Substitutions in a Minibinder Directed at an SRPBCC Family Protein

The target is a protein of the SRPBCC family, or possibly one domain of it. Its site combines a largely hydrophobic helical surface, bordered by arginines, with neighbouring strands and polar loops. All structures and binding outcomes described here are computed predictions, and none has been measured.

Target sequence: MTTLNGSILISRPVEEVFDFVADERNEPAYNPQMRSVEKTTPGPIGVGTLWHVVTTSRRRATPFELEVTEYTRPSRLGSMTRMASADITGTLTFVPHGRGALMSWSWDLRLKGMLKLATPLFALLGRRQEQRIWSRLKVHLESGG

Starting sequence of the 68-residue binder: DLDDRELAELIVEIIARAGIDSGDPERAIEALEKAADLFEPFGYDHVYDAAQREINRVERELRRRRRR

Structure prediction before any mutation:
Amino acid sequence: MTTLNGSILISRPVEEVFDFVADERNEPAYNPQMRSVEKTTPGPIGVGTLWHVVTTSRRRATPFELEVTEYTRPSRLGSMTRMASADITGTLTFVPHGRGALMSWSWDLRLKGMLKLATPLFALLGRRQEQRIWSRLKVHLESGG
Amino acid sequence: DLDDRELAELIVEIIARAGIDSGDPERAIEALEKAADLFEPFGYDHVYDAAQREINRVERELRRRRRR
């Protein structure tokens, strides 16, 4: 198990940042690797919400599901993704910071099988990807997006 | 300092070598397919093809050596 951590300051109100991020259907607007996201559970977004995610892979579109495991508006969002290759679980936290929000992520990455042999390299790649995605979110929200 | 493409290629090399060293290249291919699924959100769709090329290269070398 390897933990991916980081934080980013977004110059938007914390409730706005939380609500935008908590709706996974917004992620394609700032994550170019996601083609579509569909909510497959009825009712409002909360614990137990399932998101069906389709990526933009040129080779094949590989869908996966993300489950909301924690939901405390506007401060905390937890999720879990189970794949053949890995289990990814963790949380986003949101704290008011001046007029903006400090968003922090903490993901536990559990690689399966032979992939474990390359855990440090997967972790490094994952940390870089997380920073890039959340930097795109910052730009999107701060530009009125 | 390795870029993301170089890191992905190194991951592929580590997994392919481990499978070949264990005498089970099919297991290495299976693991590389699972790695490709994990890399798909990053857009590195060449990872599986790179792994297959590396396995084929090593298998060809092993066949050449056994013919002697």

Each step alters the working design, the best binder so far, and is judged against it. Substituted residues always belong to the binder.

The first step puts glutamate in place of both Ile14, which lies against target Leu117, and Asp45, which pairs with target Arg58. The model makes this binder inferior to the working design. Glu14 only grazes Leu117, and Glu45 touches Arg58 without a salt bridge, so both hydrophobic and ionic contact seem to suffer.

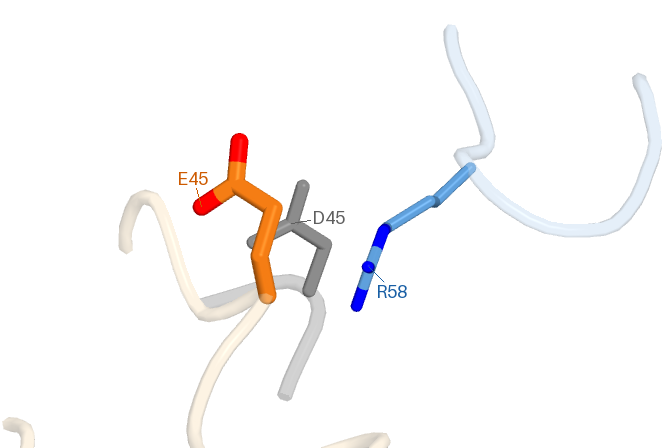
Glutamate in place of Asp45 by target Arg58, with the old side chain gray, the new one orange and the target blue. These views use one predicted model apiece and draw its polar contacts as dashes; only those that persist from model to model count as bonds in the text.

Next, glutamate replaces Asp4, which touches target Leu125 and forms salt bridges with Arg128 and Arg132, and isoleucine replaces Arg27, which rests on target Met114. The binder is predicted to bind far more loosely. Glu4 loses the Arg128 bridge and Ile27 hardly reaches Met114, suggesting that length matters as well as charge.

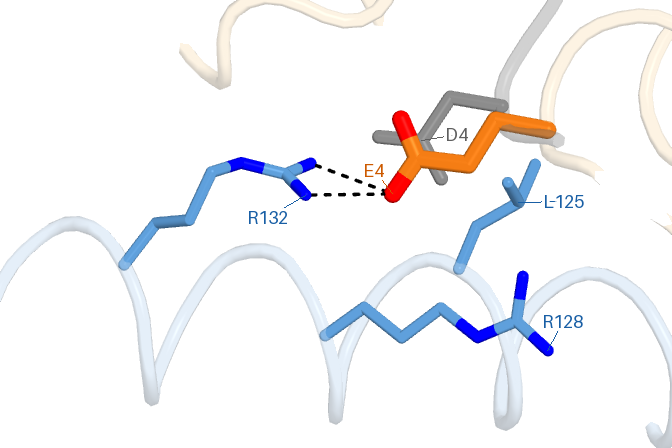
Glutamate in place of Asp4, with target Leu125, Arg128 and Arg132.

The same positions then receive glutamine in place of Asp4 and tryptophan in place of Arg27. Modelled binding is severely impaired, and the binder cannot be placed reliably. Neutral glutamine cannot form salt bridges, though the bulky tryptophan may also contribute.

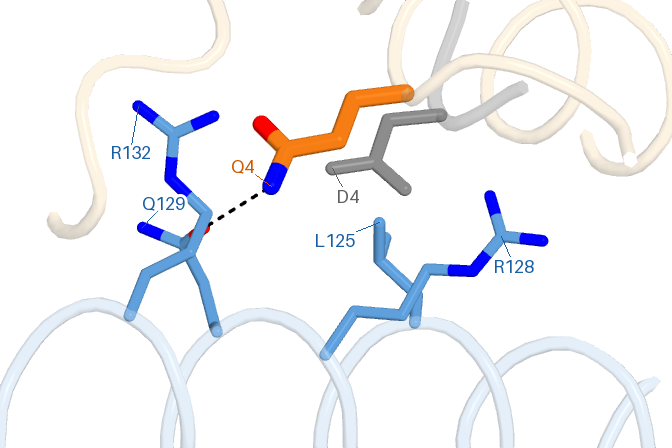
Glutamine in place of Asp4, with target Leu125, Arg128, Gln129 and Arg132.

Glutamate in place of Asp4 returns, with threonine for Ala35, near target Leu115 and Phe122; aspartate for Glu40, hydrogen-bonded to target Thr55 and Ser57; and leucine for Asp45, the partner of Arg58. The variant is predicted to engage the target less strongly. Thr35 meets Phe122, but the Arg128 and Arg58 bridges and the Ser57 hydrogen bond disappear, which probably outweighs that gain.

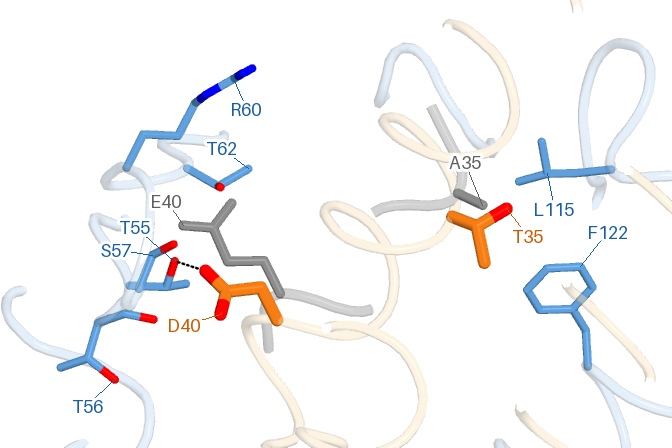
Aspartate in place of Glu40 and threonine in place of Ala35, with target Thr55, Ser57, Leu115 and Phe122.

Threonine now replaces Ile11, which sits against target Ala118, Leu121 and Phe122, and isoleucine replaces Leu38, which contacts target Ser85 and Phe122. The predicted result is a far inferior binder with no dependable placement. Added polarity and altered branching may both disturb the packing around Phe122.

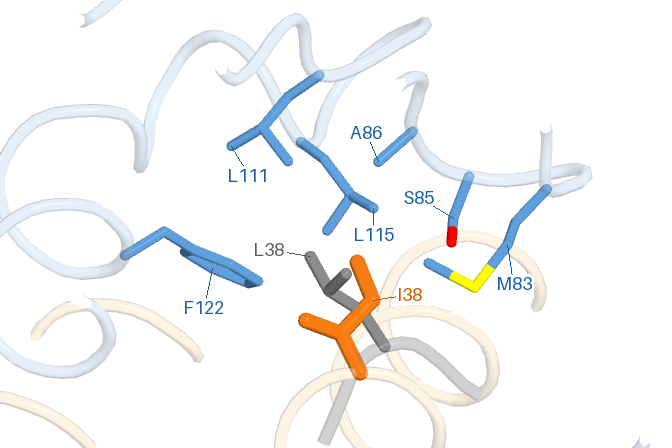
Isoleucine in place of Leu38, with target Ser85, Ala86 and Phe122.

Another step combines phenylalanine in place of the arginine-binding Asp4 with methionine for Ile15, lysine for Phe39 and threonine for Phe42. The last three originally touch target Leu115, Phe122 with Leu125, and Gln129, respectively. Binding is expected to be much looser, and the complex is uncertain. Losing the aspartate and putting a charge against hydrophobic residues are both plausible causes.

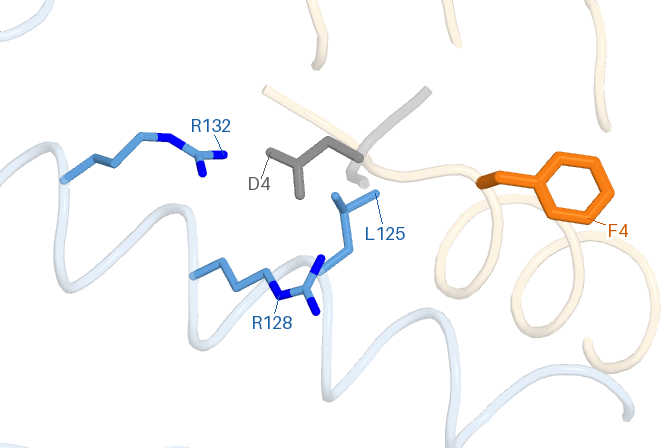
Phenylalanine in place of Asp4, overlaid on the earlier pose, with target Leu125, Arg128 and Arg132.

Isoleucine in place of Asp4 comes with phenylalanine for Leu2, whose backbone hydrogen-bonds to target Arg128; serine for Leu10, which covers target Leu121; and arginine for Pro41, which skirts target Gln33 and Gln129. Computed binding is greatly impaired, leaving no trustworthy geometry. Isoleucine cannot pair with arginines, and serine presumably leaves Leu121 exposed.

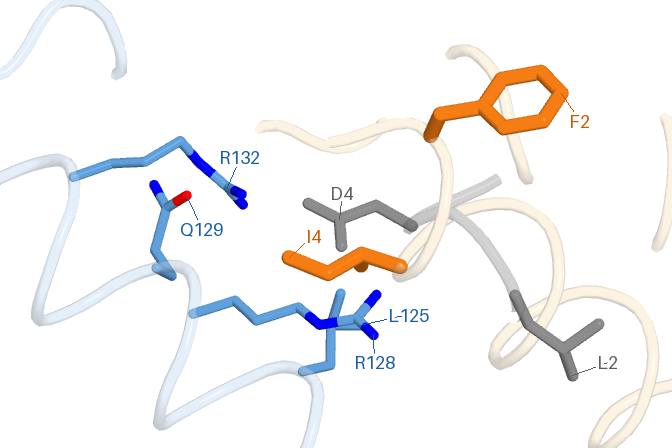
Isoleucine in place of Asp4 and phenylalanine in place of Leu2, overlaid on the earlier pose, with target Leu125, Arg128 and Arg132.

Tyrosine in place of Asp4 accompanies phenylalanine for Leu38, beside target Phe122; lysine for Tyr44, near target Arg132; and glutamate for Asp45, beside target Arg58. The variant is predicted to engage far less strongly, and its position is unresolved. Trading an acid for a base near the arginines may be unfavourable, as may crowding Phe122.

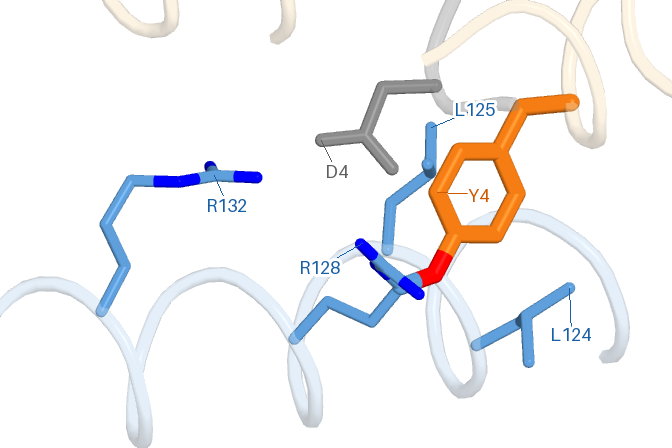
Tyrosine in place of Asp4, with target Leu124, Leu125, Arg128 and Arg132.

Threonine then replaces Ala28 and valine replaces Tyr44, which only brush target Met114 and Arg132, respectively. The model puts this binder on par with the working design, and it is not adopted. Val44 meets target Leu125 and Gln129 while Thr28 makes no lasting contact, so these margins appear tolerant.

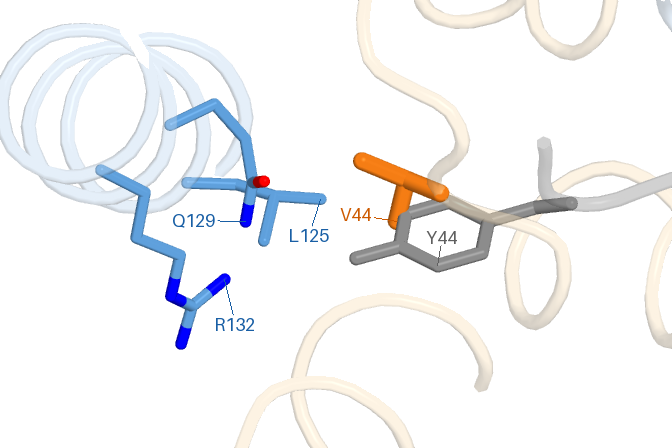
Valine in place of Tyr44, with target Leu125, Gln129 and Arg132.

The following step puts glutamate in place of Asp3, at the fringe of target Arg128, and histidine in place of Asp37, which pairs with target Arg60. The binder is expected to bind more loosely. Glu3 stays peripheral, His37 offers Arg60 only a hydrogen bond, and binder Glu40 releases target Thr55. Weakened polar contacts are the likely cost.

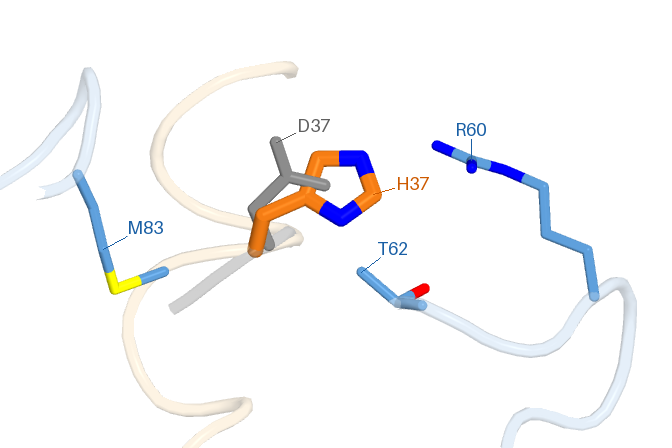
Histidine in place of Asp37, with target Arg60, Thr62 and Met83.

Tryptophan replaces both Ala18 and Gly19, which lie close to target Met114, with Ala18 also near Leu117. Predicted binding is heavily impaired, with no credible bound arrangement. There may be too little room for such large rings.

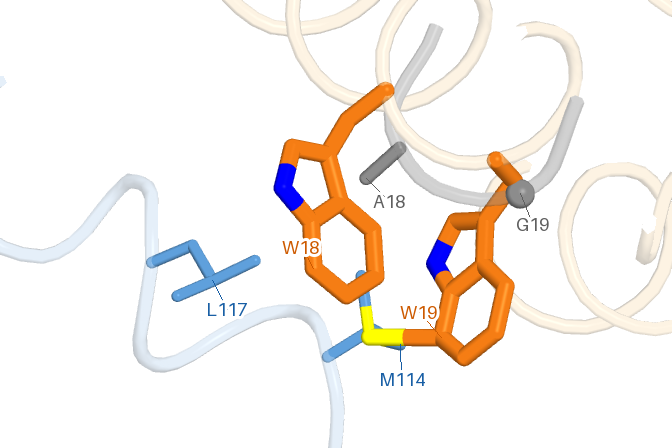
Tryptophan in place of Ala18 and Gly19, with target Met114 and Leu117.

Leucine in place of Pro41, which has only glancing contact with target Gln33 and Gln129, is paired with alanine for Val47, off the interface. The variant is predicted to engage more strongly and becomes the working design. Leu41 reaches target Phe64 and Met83, and binder Phe42 moves from target Gln129 to Leu109. Better hydrophobic burial is a reasonable explanation, and removing proline may also ease the second helix, although neither substitution is tested alone.

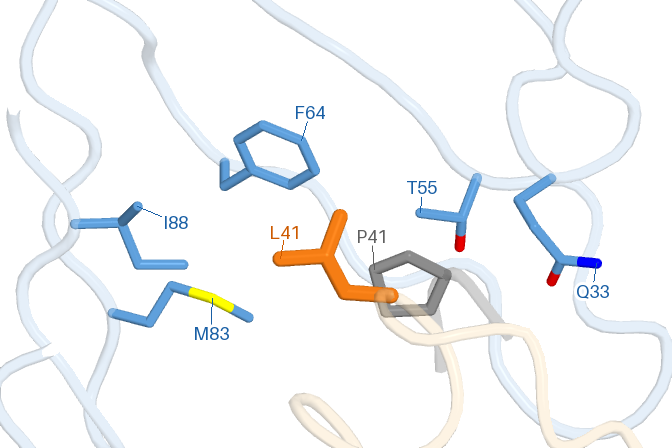
Leucine in place of Pro41, with target Gln33, Phe64, Met83 and Ile88.

Tryptophan next replaces the salt-bridging Asp4, and isoleucine replaces Ala31, which touches target Leu115. The binder is computed to be far inferior. Trp4 lies on target Leu124 and Leu125, and Ile31 shifts to Met114. The bridges vanish, as do contacts from binder Leu2, Leu7 and Leu10, suggesting a dislodged first helix.

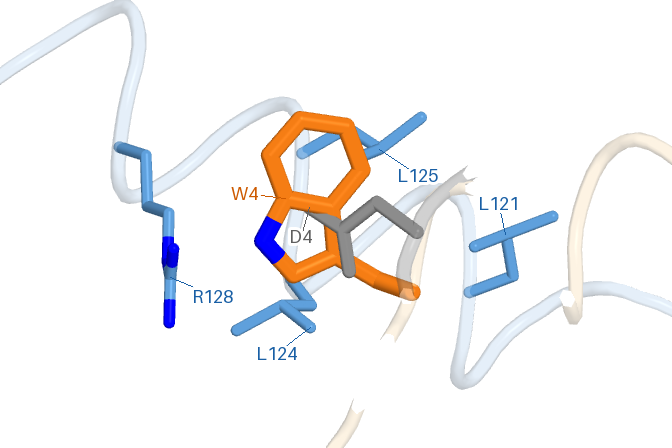
Tryptophan in place of Asp4, with the old binder overlaid on the new pose, and target Leu124, Leu125 and Arg128.

Valine replaces Leu7, which contacts target Leu121 and Leu124, and asparagine replaces Lys34, which contacts target Ala84 and Ser85. Away from the interface, isoleucine replaces Val12 and tyrosine replaces Ala36. The binder is predicted to bind more tightly, and all four are retained. Val7 adds target Leu125, while Asn34 keeps only Ala84. The smaller valine may seat the helix better, but the credit cannot be apportioned.

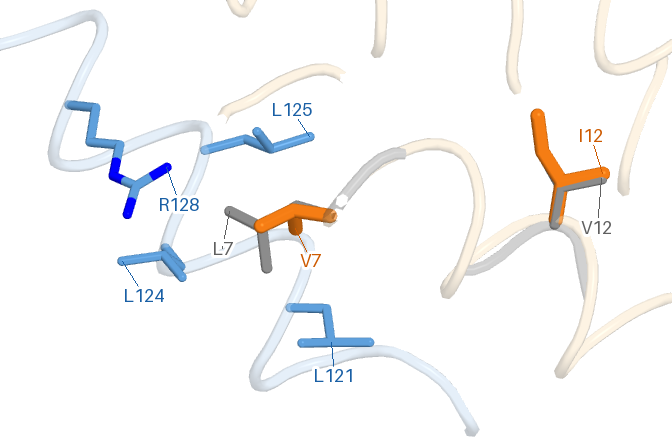
Valine in place of Leu7 and isoleucine in place of Val12, with target Leu121, Leu124 and Leu125.

Threonine then replaces Phe42, now nestled among target Ile88, Leu109, Phe122, Leu125 and Gly126, and tryptophan replaces Phe39, on Phe122 and Leu125. Glutamine also replaces His46 and lysine replaces Tyr48, which contact target Arg58 and Arg59, respectively. Modelled binding is impaired. Trp39 keeps its partners, Gln46 loses contact, and Lys48 hydrogen-bonds to target Gln33. Thr42 makes only a backbone hydrogen bond to target Gln129, and the vacated hydrophobic pocket is probably the main loss.

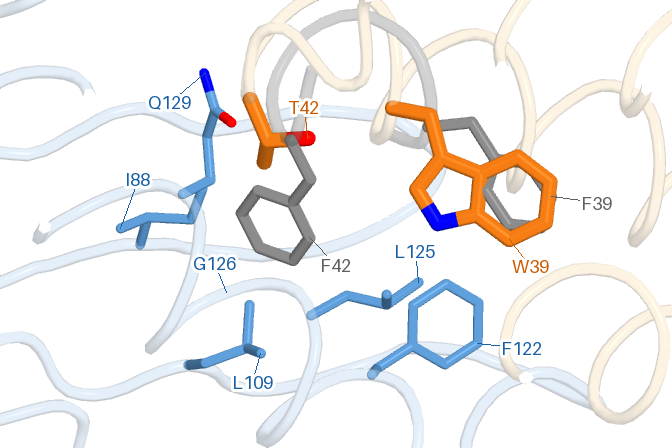
Threonine in place of Phe42 and tryptophan in place of Phe39, with target Ile88, Leu109, Phe122 and Leu125.

Valine replaces both Ile11, on the target helix, and Leu41, on target Phe64 and Met83. Tyrosine replaces Gly19, near target Met114, and leucine replaces Asp37, now hydrogen-bonded to target Ser85. The variant is predicted to engage much less strongly. Val11 keeps its partners, but Val41 misses Phe64 and Leu37 forfeits the hydrogen bond. Tyr19 meets Met114, apparently displacing binder Ile15, Arg27 and Ala28 from it.

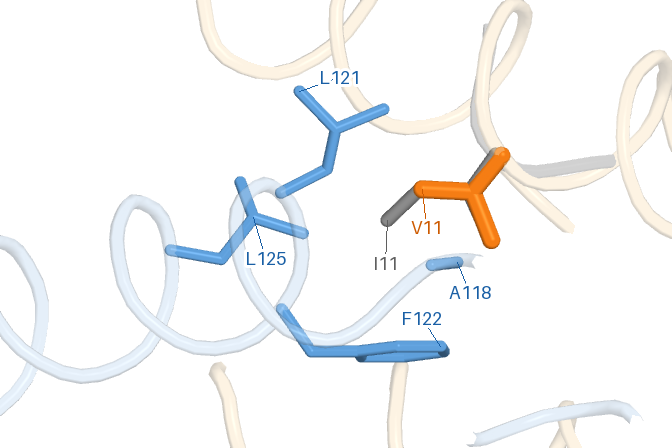
Valine in place of Ile11, with target Ala118, Leu121, Phe122 and Leu125.

Leucine in place of Ala16, which has no lasting target contact, is combined with glycine in place of Ala28, which touches target Met114. The model makes this binder superior, and both are carried forward. Leu16 stays off the interface, while Gly28 and binder Ile15 draw back from Met114. The contacts do not explain the gain.

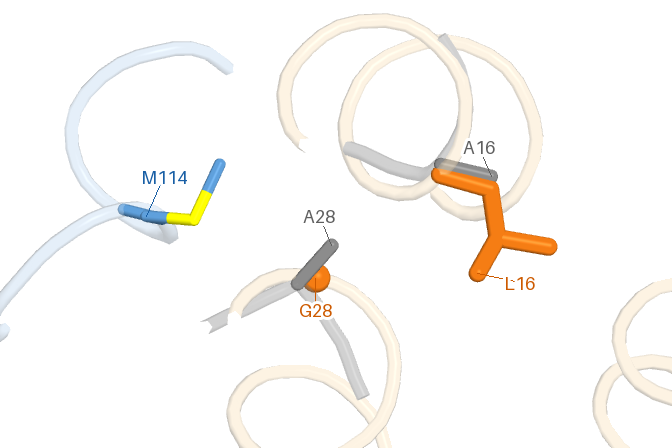
Glycine in place of Ala28 and leucine in place of Ala16, with target Met114.

Asparagine replaces Asp45, now only grazing target Gln33, and arginine replaces Asn56, away from the target. The binder is expected to bind about as before, and the working design stands. Asn45 hydrogen-bonds to Gln33 and Arg56 stays clear; an exposed hydrogen bond may add little in competition with water.

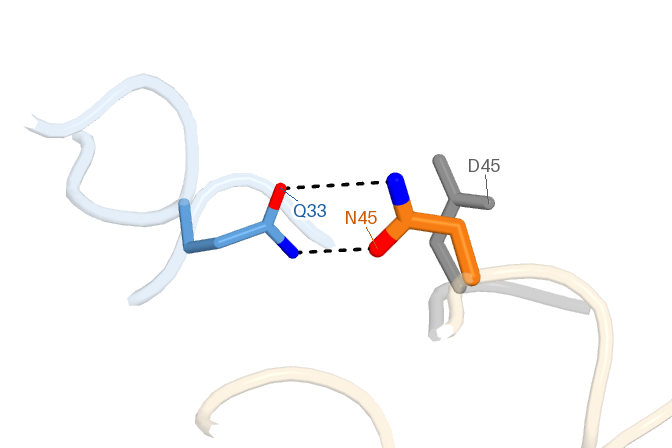
Asparagine in place of Asp45, with target Gln33.

The best design overall thus carries Val7, Ile12, Leu16, Gly28, Asn34, Tyr36, Leu41 and Ala47. It is predicted to bind far better than the starting design, with a confidently modelled interface.

Final sequence: DLDDREVAELIIEIILRAGIDSGDPERGIEALENAYDLFELFGYDHAYDAAQREINRVERELRRRRRR

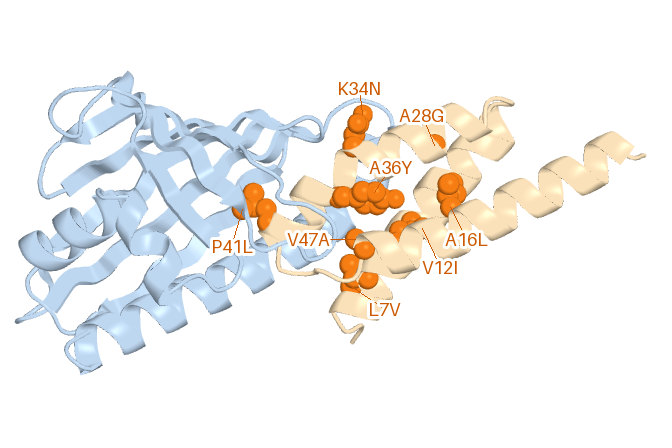
The final complex, with the target pale blue, the binder pale orange and the changed side chains as orange spheres.

The predictions favour a hydrophobic centre with polar anchors at its edges. Aliphatic binder residues at 7, 10, 11 and 15 cover the target surface from Leu115 to Leu125, while Leu38 and Phe39 flank target Phe122. Position 41 suits a leucine long enough to reach target Phe64 and Met83, and position 42 an aromatic ring beside target Ile88 and Leu109. At the edges, the favoured anchors are Asp4 for target Arg128 and Arg132, Asp37 for target Ser85, and Glu40 for target Thr55, Ser57 and Thr62.

Every variant lacking Asp4 is predicted to bind worse, even with glutamate, though each carries other substitutions too. With the same caveat, the predictions argue against polar or charged residues in the hydrophobic centre, shorter side chains at 41 and 42, and bulky rings at 18 and 19 beside target Met114.